Target, a C2H2-type domain-containing protein from Caudoviricetes: MSSTTFEASFKEAFKKLLIEEGVQDVDEVVSVEEDTYYSGYCETCYYEEQIVRVHYLDTHGAAQSHAIWDTLSNLINDLLKEWPS

Starting nanobody, numbered sequentially along the chain: QVQLVESGGGLVQPGGRLRLSCAASGFDIDIAFMQWYRQSPGTERELVAAIGAKGNLTDYGDSVKGRFTISRDNAKTTVYLEMNSLKPEDTATYYCSAFVTLELYWGRGTQVTVSS

Co-folded model of the target and the binder:
């Protein structure tokens, strides 16, 4: 079993994504969830956008989160393409 | 232990319909991101559809948009894929997948064959 290589774990894959997003002091990814972000200025002019919220512990042990502007399906699919099968 | 069991596949003519089911057990489906993938021999696995844990964000592969519908019934711990207007290009093994607790699980697959 691949144990500690970056391609062996979704936890490590999402940590790498946070770092690429410019997030500092990331220690451990705890969970991910999908969410919807609303933006707009009137009842018929708002926009719904899917985001992925990554929950992590920072290097001080504090709980933090970061939003990635993509869908969870796209992120998982892209990661699967990078993993050796 | 996690189990995903697909059913409902079969042989169908072009333009036909099928409904796939994925019975899930061994995890809390209420927090699971559920997906369908497919794979034909000699090709890479392809995302078909996904449905979010919070009930209703859906996503579809470009080649199936408008023809396929994913849904979930958490009370029955089951995910569905309704496939309409089937084409020979839809011939593949269809796999149910669950992403939960940062782990990805796969079912055994069910065969769908679209042929005249």
């Amino acid at each position: 079993m691949s144990s500690t290589t970056f391609e062996a774990s979704f936890k490590e894959a999402f940590k790498k994504l946070l770092i690429e997003e410019g997030v500092q002091d990331v220690d451990e990814v705890v969970s991910v969830e999908e969410d919807t972000y609303y933006s707009g200025y009137c009842e018929t002019c708002y926009y719904e956008e899917q985001i992925v919220r990554v929950h992590y512990l920072d290097t001080h042990g504090a709980a933090q989160s970061h939003a990635i502007w993509d869908t969870l399906s796209n992120l998982i699919n892209d990661l699967l393409k990078e993993w050796p099968s | 232990q996690v189990q995903l069991v697909e059913s409902g596949g079969g042989l169908v003519q072009p333009g036909g319909r099928l409904r796939l089911s994925c019975a899930a057990s061994g995890f809390d489906i209420d927090i699971a991101f559920m997906q369908w993938y497919r794979q034909s021999p000699g090709t890479e696995r392809e995302l078909v559809a996904a449905i979010g844990a919070k009930g209703n964000l859906t996503d579809y592969g470009d080649s199936v948009k408008g023809r396929f519908t994913i849904s979930r019934d958490n009370a029955k711990t089951t995910v569905y894929l309704e496939m309409n207007s089937l084409k020979p290009e839809d011939t593949a093994t269809y796999y149910c997948s669950a992403f939960v607790t940062l782990e990805l699980y796969w079912g055994r697959g069910t065969q769908v064959t679209v042929s005249s």

All structures and outcomes described here come from model predictions, not from experiments.

## Variant 1

Problem: The starting nanobody is the first reference. Its Gly52 (CDR2) grazes the target's Glu34. In CDR3, Leu102 lies against target Lys11 and the Val29–Val32 strand, and Leu104 against Phe10, Ile76 and Leu80. What does Gly52→Glu + Leu102→Phe + Leu104→Arg do?

Solution: Predicted binding is far weaker, with no reliable pose. Arginine probably suits that hydrophobic patch poorly, and Glu52 may repel target Glu34.

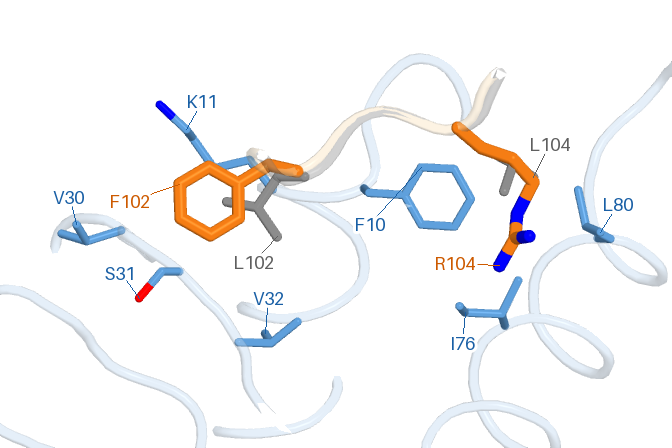
Leu102→Phe + Leu104→Arg laid onto the reference pose, with old side chains gray, new ones orange and target residues, including Phe10, Val32 and Ile76, blue. Throughout, dashed lines are the polar contacts of just the one model drawn; some don't hold up in repeat predictions, and the text doesn't count them.

## Variant 2

Problem: Binder Phe33 (CDR1) contacts the target's Glu34, Leu72, Ser73 and Ile76, while binder Asp59 (CDR2) hydrogen-bonds to Ser73. How does Phe33→Tyr + Asp59→Tyr fare?

Solution: It ranks lower and cannot be placed with confidence. The tyrosines may crowd the target helix around Ser73.

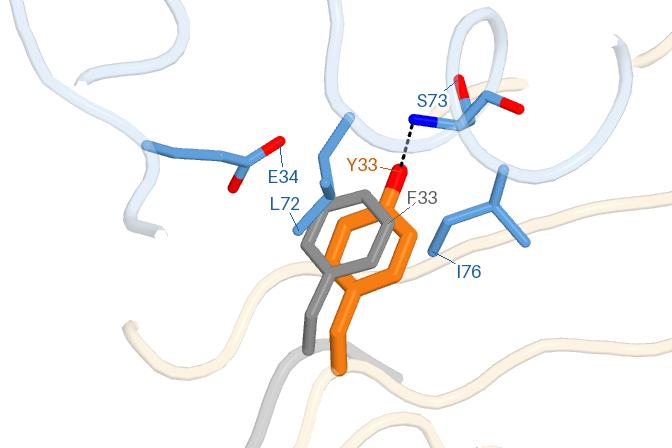
Phe33→Tyr near target Glu34, Leu72, Ser73 and Ile76.

## Variant 3

Problem: Asp59→Ser + Leu102→Phe changes the binder's hydrogen bond partner for target Ser73 and its contact with Lys11 and Val29–Val32. What follows?

Solution: The pair is predicted to diminish binding. Ser59 only brushes Ser73. Phe102 additionally reaches target Phe10 and Phe14, but the pose shifts, costing the binder contacts with Glu34, Gln50 and Leu80. The ring may gain local packing at the expense of the overall fit.

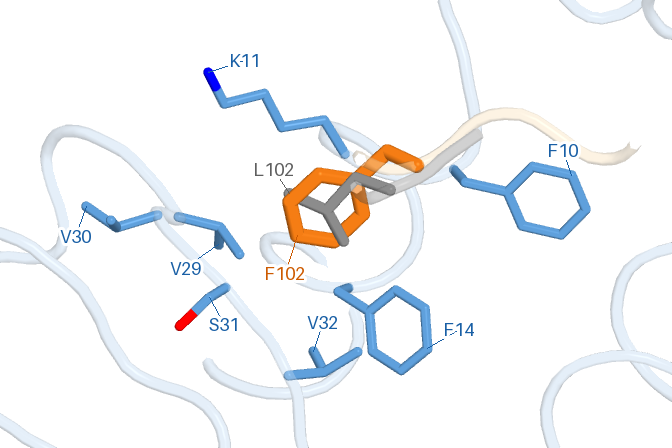
Leu102→Phe with target Phe10, Lys11, Phe14 and Val29–Val32.

## Variant 4

Problem: Binder Leu57 (CDR2) rests on target Gln50, and Leu102 on Lys11 and Val29–Val32. What is the effect of Leu57→Trp + Leu102→Thr?

Solution: Predicted binding is stronger, and this becomes the reference. Trp57 spans target Gln50 and Thr71. Thr102 gives up the valines but forms a backbone hydrogen bond with Phe10. Nearby, binder Thr101 pairs its backbone with target Val32, and binder Glu103 bonds to Ser9. A smaller residue at 102 may let CDR3 settle between the target's strands, though the broader ring at 57 could also contribute.

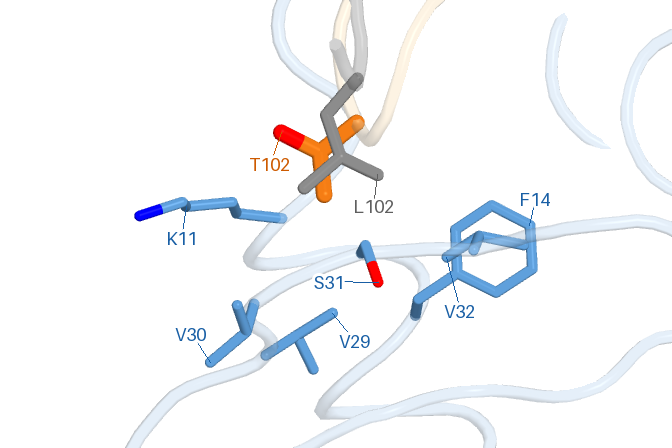
Leu102→Thr beside target Lys11, Phe14 and Val29–Val32.

## Variant 5

Problem: In CDR3, Thr101 touches target Ser31 and pairs with Val32. Leu104 pairs with Ala8 and covers Phe10, Ile76 and Leu80. Where does Thr101→Tyr + Leu104→Phe rank?

Solution: It ranks far lower, without a dependable pose. Tyrosine may disrupt strand pairing, which β-branched threonine favors, but this variant cannot separate the swaps.

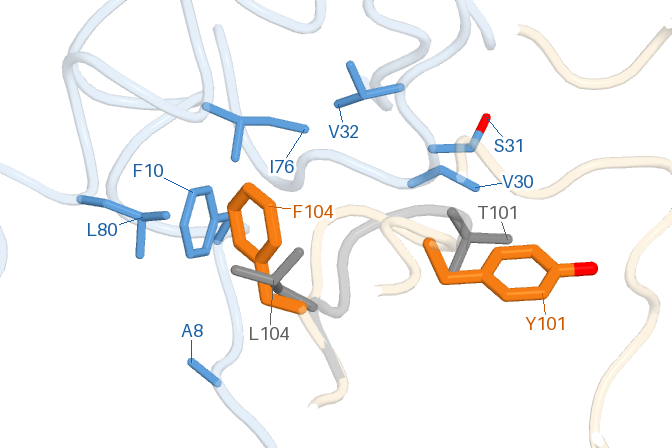
Thr101→Tyr + Leu104→Phe laid onto the reference pose, near target Phe10, Ser31, Val32 and Ile76.

## Variant 6

Problem: Binder Ala50 (CDR2) skims target Ser73, Thr101 pairs with Val32, and Tyr105 (CDR3) lies on Thr5 and Glu7. What comes of Ala50→Gly + Thr101→Asp + Tyr105→Phe?

Solution: The combination is predicted to be damaging. All these contacts persist, so they do not explain the result. Aspartate's low preference for strands is one possibility.

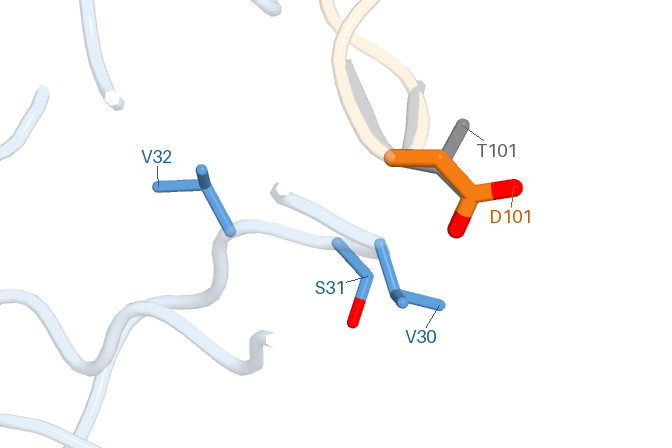
Thr101→Asp beside target Val30, Ser31 and Val32.

## Variant 7

Problem: The backbone of binder Ala53 (CDR2) hydrogen-bonds to target Glu34, and Leu104 covers Phe10, Ile76 and Leu80. How does Ala53→Ser + Leu104→Phe compare?

Solution: It is predicted to stabilize the complex and becomes the reference. Ser53 adds a side-chain hydrogen bond to Glu34. Phe104 keeps leucine's partners and may fill the patch more fully, although binder Trp106 leaves Leu80. Since Phe104 is accommodated here, Tyr101 is the likelier problem in variant 5.

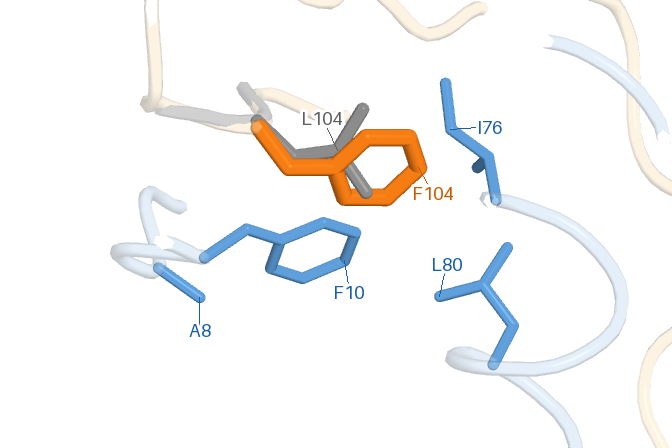
Leu104→Phe with target Ala8, Phe10, Ile76 and Leu80.

## Variant 8

Problem: Binder Phe33 contacts target Glu34, Leu72, Ser73 and Ile76, and Gly52 grazes Glu34. Binder Glu103 bonds to Ser9 but sits close to the like-charged target Glu7. What does Phe33→Leu + Gly52→Ala + Glu103→Ser do?

Solution: The set is predicted to boost binding and is carried forward as the reference. Ser103 hydrogen-bonds to Glu7, plausibly replacing repulsion with attraction. Leu33 loses Ile76, Ala52 still only grazes Glu34, and binder Gln35 takes over from Asp59 in bonding to target Ser73. No single swap can be credited.

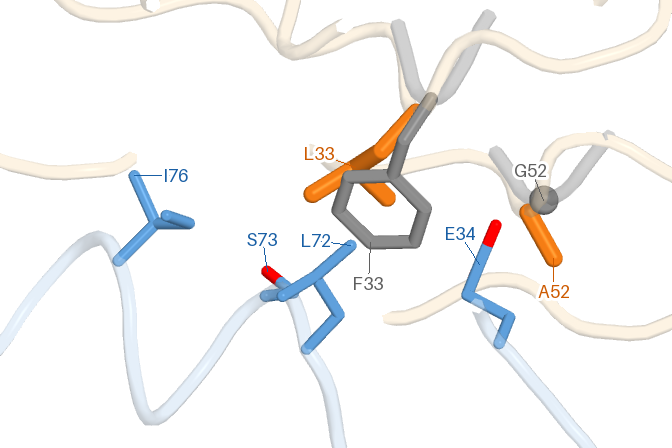
Phe33→Leu + Gly52→Ala near target Glu34, Leu72, Ser73 and Ile76.

## Variant 9

Problem: Binder Ser53 bonds to target Glu34, Thr101 pairs with Val32, and Phe104 sits on Phe10, Ile76 and Leu80. What about Ser53→Asn + Thr101→Ser + Phe104→Tyr?

Solution: Predicted binding is much weaker, and no convincing pose emerges. Burying tyrosine's hydroxyl in the hydrophobic patch could be costly, as could losing threonine's branching.

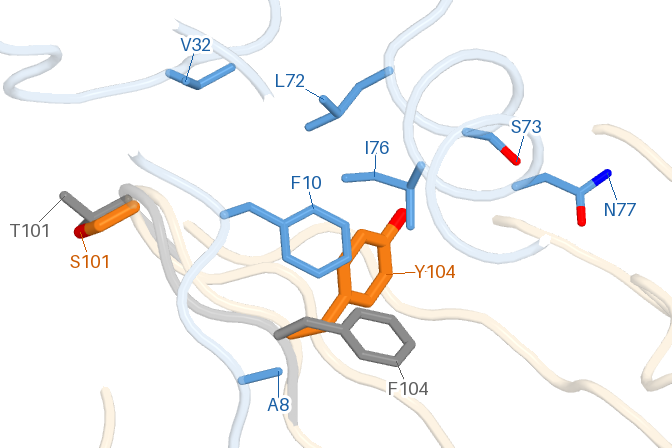
Thr101→Ser + Phe104→Tyr laid onto the reference pose, near target Phe10, Val32, Leu72 and Ile76.

## Variant 10

Problem: Binder Leu33 contacts target Glu34, Leu72 and Ser73, Asn56 (CDR2) brushes Thr36 and Gln50, and Tyr105 lies on Thr5 and Glu7. How does Leu33→Lys + Asn56→Asp + Tyr105→Asp fare?

Solution: It is predicted to destabilize the complex severely, leaving the pose uncertain. Lys33 would bring charge against Leu72 and Asp105 would face the acidic Glu7, and either may be unfavorable.

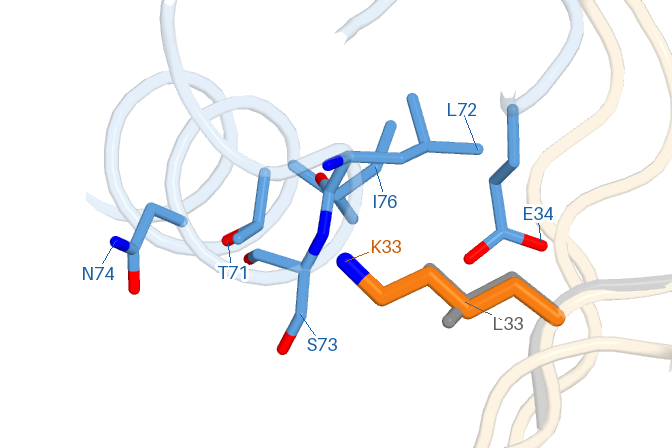
Leu33→Lys laid onto the reference pose, near target Glu34, Leu72 and Ser73.

## Variant 11

Problem: Binder Thr101 and Thr102 pair with the backbones of target Val32 and Phe10, respectively, and both touch Ser31. What results from Thr101→Trp + Thr102→Leu?

Solution: The variant ranks far lower. Leu102 keeps the Phe10 bond and regains the valines, but Trp101 holds no consistent contact, and binder Arg108 loses its backbone bond to target Thr4. Extra packing apparently cannot compensate for disturbed strand pairing.

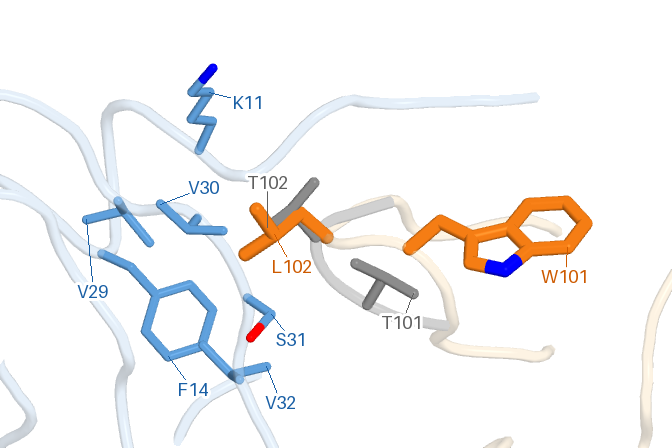
Thr101→Trp + Thr102→Leu near target Lys11, Phe14 and Val29–Val32.

## Variant 12

Problem: Binder Gln35 (CDR1) hydrogen-bonds to target Ser73, and Tyr105 lies on Thr5 and Glu7. What is the effect of Gln35→Ser + Tyr105→Lys?

Solution: Predicted binding is weaker. Lys105 forms a salt bridge with Glu7 but leaves Thr5, while binder Leu4 loses its bond to Thr5 and Trp106 slips off Glu7 and Ala8. Ser35 seems too short to reach Ser73, which returns to binder Asp59. The new contacts probably do not repay these losses.

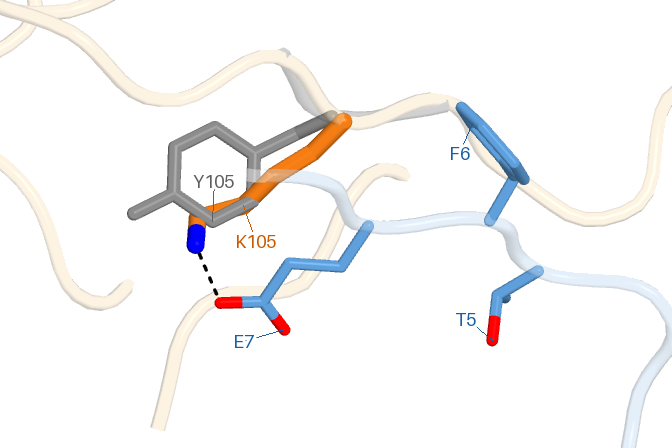
Tyr105→Lys with target Thr5, Phe6 and Glu7.

## Variant 13

Problem: Binder Ser53 bonds to target Glu34, while Phe104 pairs with Ala8 and covers Phe10, Ile76 and Leu80. What follows from Ser53→Thr + Phe104→Gly?

Solution: These swaps are predicted to diminish binding. Thr53 preserves the bonding to Glu34. Gly104 retains the backbone bond to Ala8 but leaves the hydrophobic patch uncovered, the likelier cause.

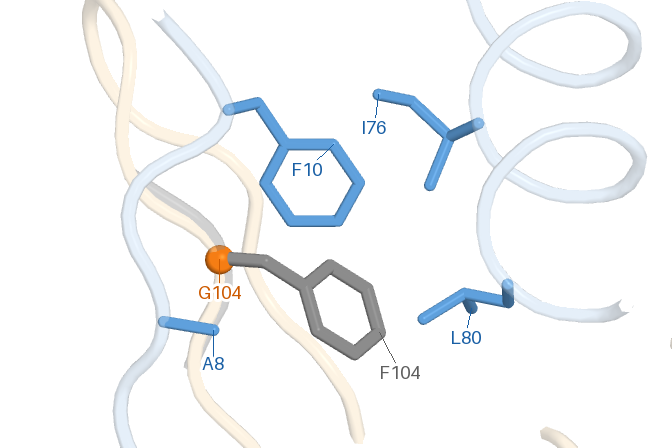
Phe104→Gly with target Ala8, Phe10, Ile76 and Leu80.

## Variant 14

Problem: Thr101→Trp + Phe104→Ile alters the binder residues that pair with target Val32 and Ala8, the latter also covering Phe10, Ile76 and Leu80. How does it compare?

Solution: It is predicted to be highly damaging. Trp101 keeps the Val32 bond this time, but Ile104 touches only Phe10 and no longer pairs with Ala8. Binder Trp106 and Arg108 also lose contacts along the target's N-terminal segment, suggesting that this edge loosens.

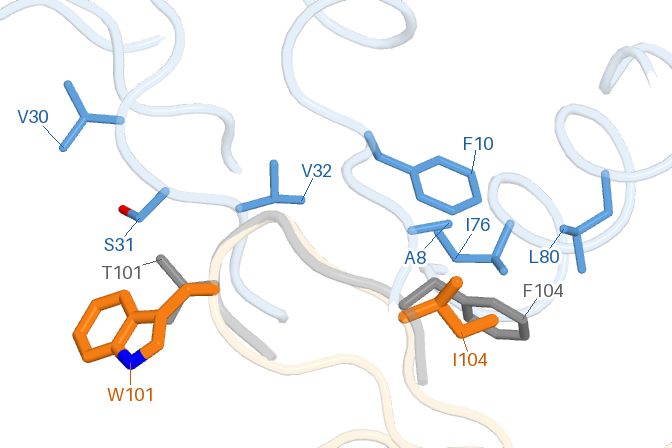
Thr101→Trp + Phe104→Ile near target Ala8, Phe10, Val32, Ile76 and Leu80.

## Variant 15

Problem: Binder Leu33 contacts target Glu34, Leu72 and Ser73, and Ala52 grazes Glu34. Where does Leu33→Ala + Ala52→Gly rank?

Solution: It ranks lower, even though binder Trp57 gains a hydrogen bond to Glu34. Ala33 scarcely reaches Glu34 and Leu72, and Gly52 remains marginal, so the smaller residues probably leave this region underpacked.

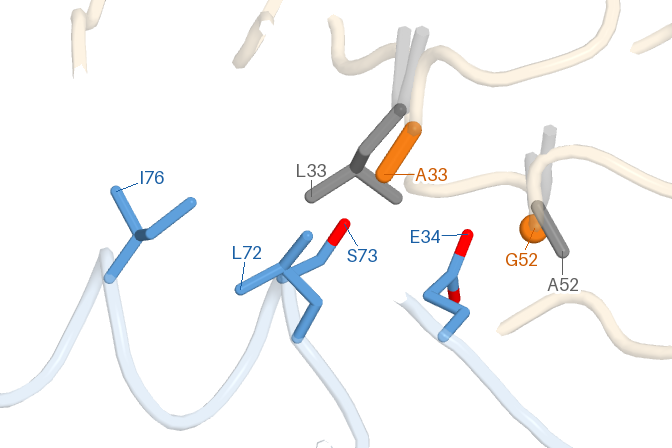
Leu33→Ala + Ala52→Gly near target Glu34, Leu72, Ser73 and Ile76.

## Variant 16

Problem: Binder Leu33 touches target Glu34, Leu72 and Ser73, and Trp57 spans Gln50, Thr71 and Ser73. What happens when Leu33→Phe + Trp57→Leu restores the starting residues?

Solution: The pair is predicted to destabilize the complex. Phe33 regains Ile76, but Leu57 has no lasting contact. Binder Asp59 replaces Gln35 at Ser73, and binder Leu47 leaves target Asn77. Losing tryptophan's reach is a plausible cause, though the ring at 33 may share the blame.

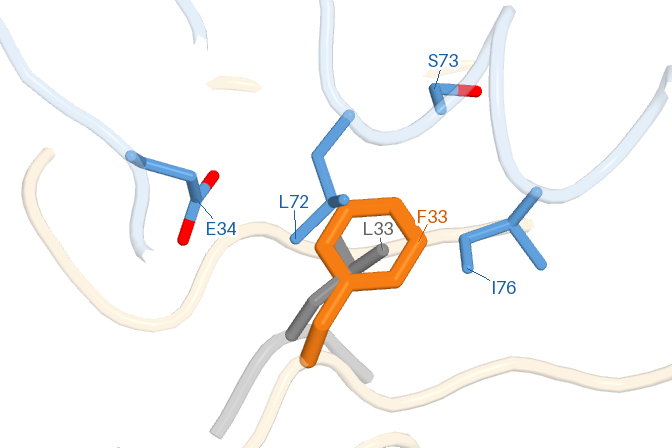
Leu33→Phe with target Glu34, Leu72, Ser73 and Ile76.

## Variant 17

Problem: Binder Gln35 bonds to target Ser73, Ala50 skims that same residue, and Ser53 bonds to Glu34. What does Gln35→Thr + Ala50→Gly + Ser53→Val do?

Solution: Predicted binding is weaker. Thr35 and Gly50 make no stable contact, and Val53, lacking a hydroxyl, only brushes Glu34. Binder Asp59 picks up Ser73, but the lost hydrogen bonds likely outweigh this.

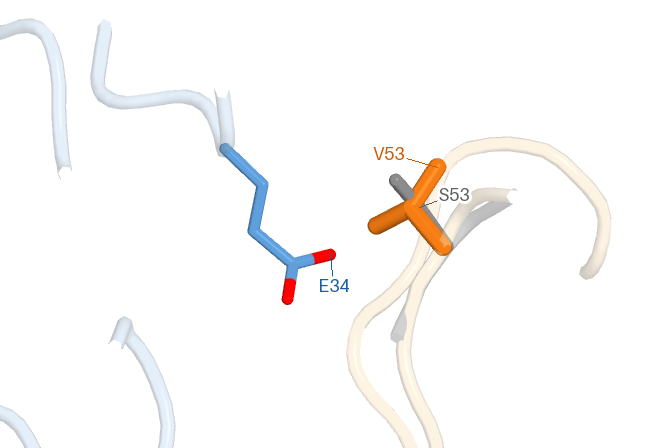
Ser53→Val beside target Glu34.

## Variant 18

Problem: Binder Asn56 brushes target Thr36 and Gln50, and Phe104 covers Phe10, Ile76 and Leu80. How does Asn56→Ser + Phe104→Leu fare?

Solution: It ranks lower. Leu104 keeps the same partners, but Ser56 loses touch with the target, as does binder Gln35 with Ser73, and binder Trp106 trades Glu7 for Leu80. Together with variant 7, this hints that phenylalanine fills the patch better, although neither isolates the swap.

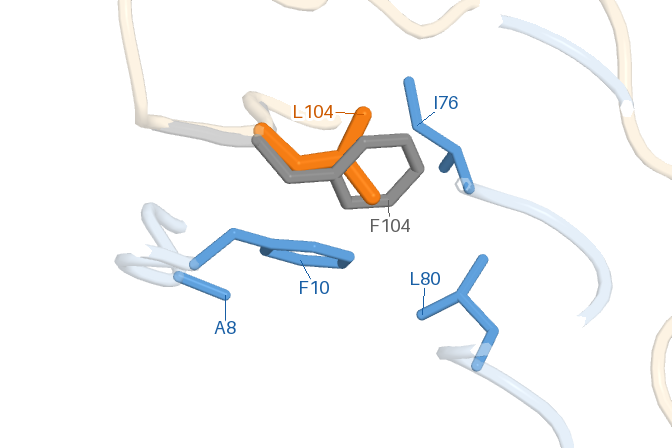
Phe104→Leu with target Ala8, Phe10, Ile76 and Leu80.

## What the target wants

The best design is variant 8, which ranks far higher than the start and has a confidently predicted interface. It carries Phe33→Leu + Gly52→Ala + Ala53→Ser + Leu57→Trp + Leu102→Thr + Glu103→Ser + Leu104→Phe.

Final sequence: QVQLVESGGGLVQPGGRLRLSCAASGFDIDIALMQWYRQSPGTERELVAAIASKGNWTDYGDSVKGRFTISRDNAKTTVYLEMNSLKPEDTATYYCSAFVTTSFYWGRGTQVTVSS

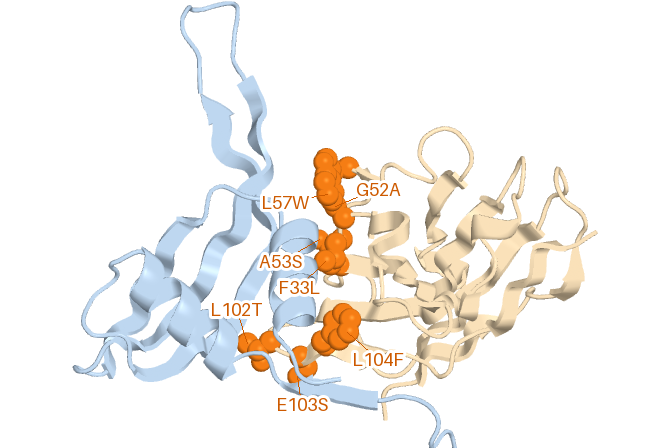
The final complex, with the target pale blue, the binder pale orange and side chains that differ from the start as orange spheres.

The predictions favor a CDR3 that pairs with the target's backbone. Binder Thr101, Thr102 and Phe104 bond to target Val32, Phe10 and Ala8, and framework Trp106 and Arg108 continue the pairing to Phe6 and Thr4. Compact threonines suit 101 and 102, while every variant introducing an aromatic ring at either position ranks lower.

Binder Phe99 and Phe104 cover the target's hydrophobic surface around Phe10 and Ile76. Phenylalanine appears best at 104, with leucine workable. Near the target's Glu7, the models prefer serine at 103 and tyrosine at 105.

Around target Glu34 and Ser73, they favor a medium-sized hydrophobic residue at binder position 33, glutamine's reach at 35, a small hydroxyl-bearing residue at 53 and a broad tryptophan at 57.

The predictions argue against putting charge or hydroxyls into the hydrophobic patch, leaving it uncovered, placing acids beside the target's glutamates, and trading backbone pairing for extra packing. Because the swaps always come in groups, each single-position preference remains an inference.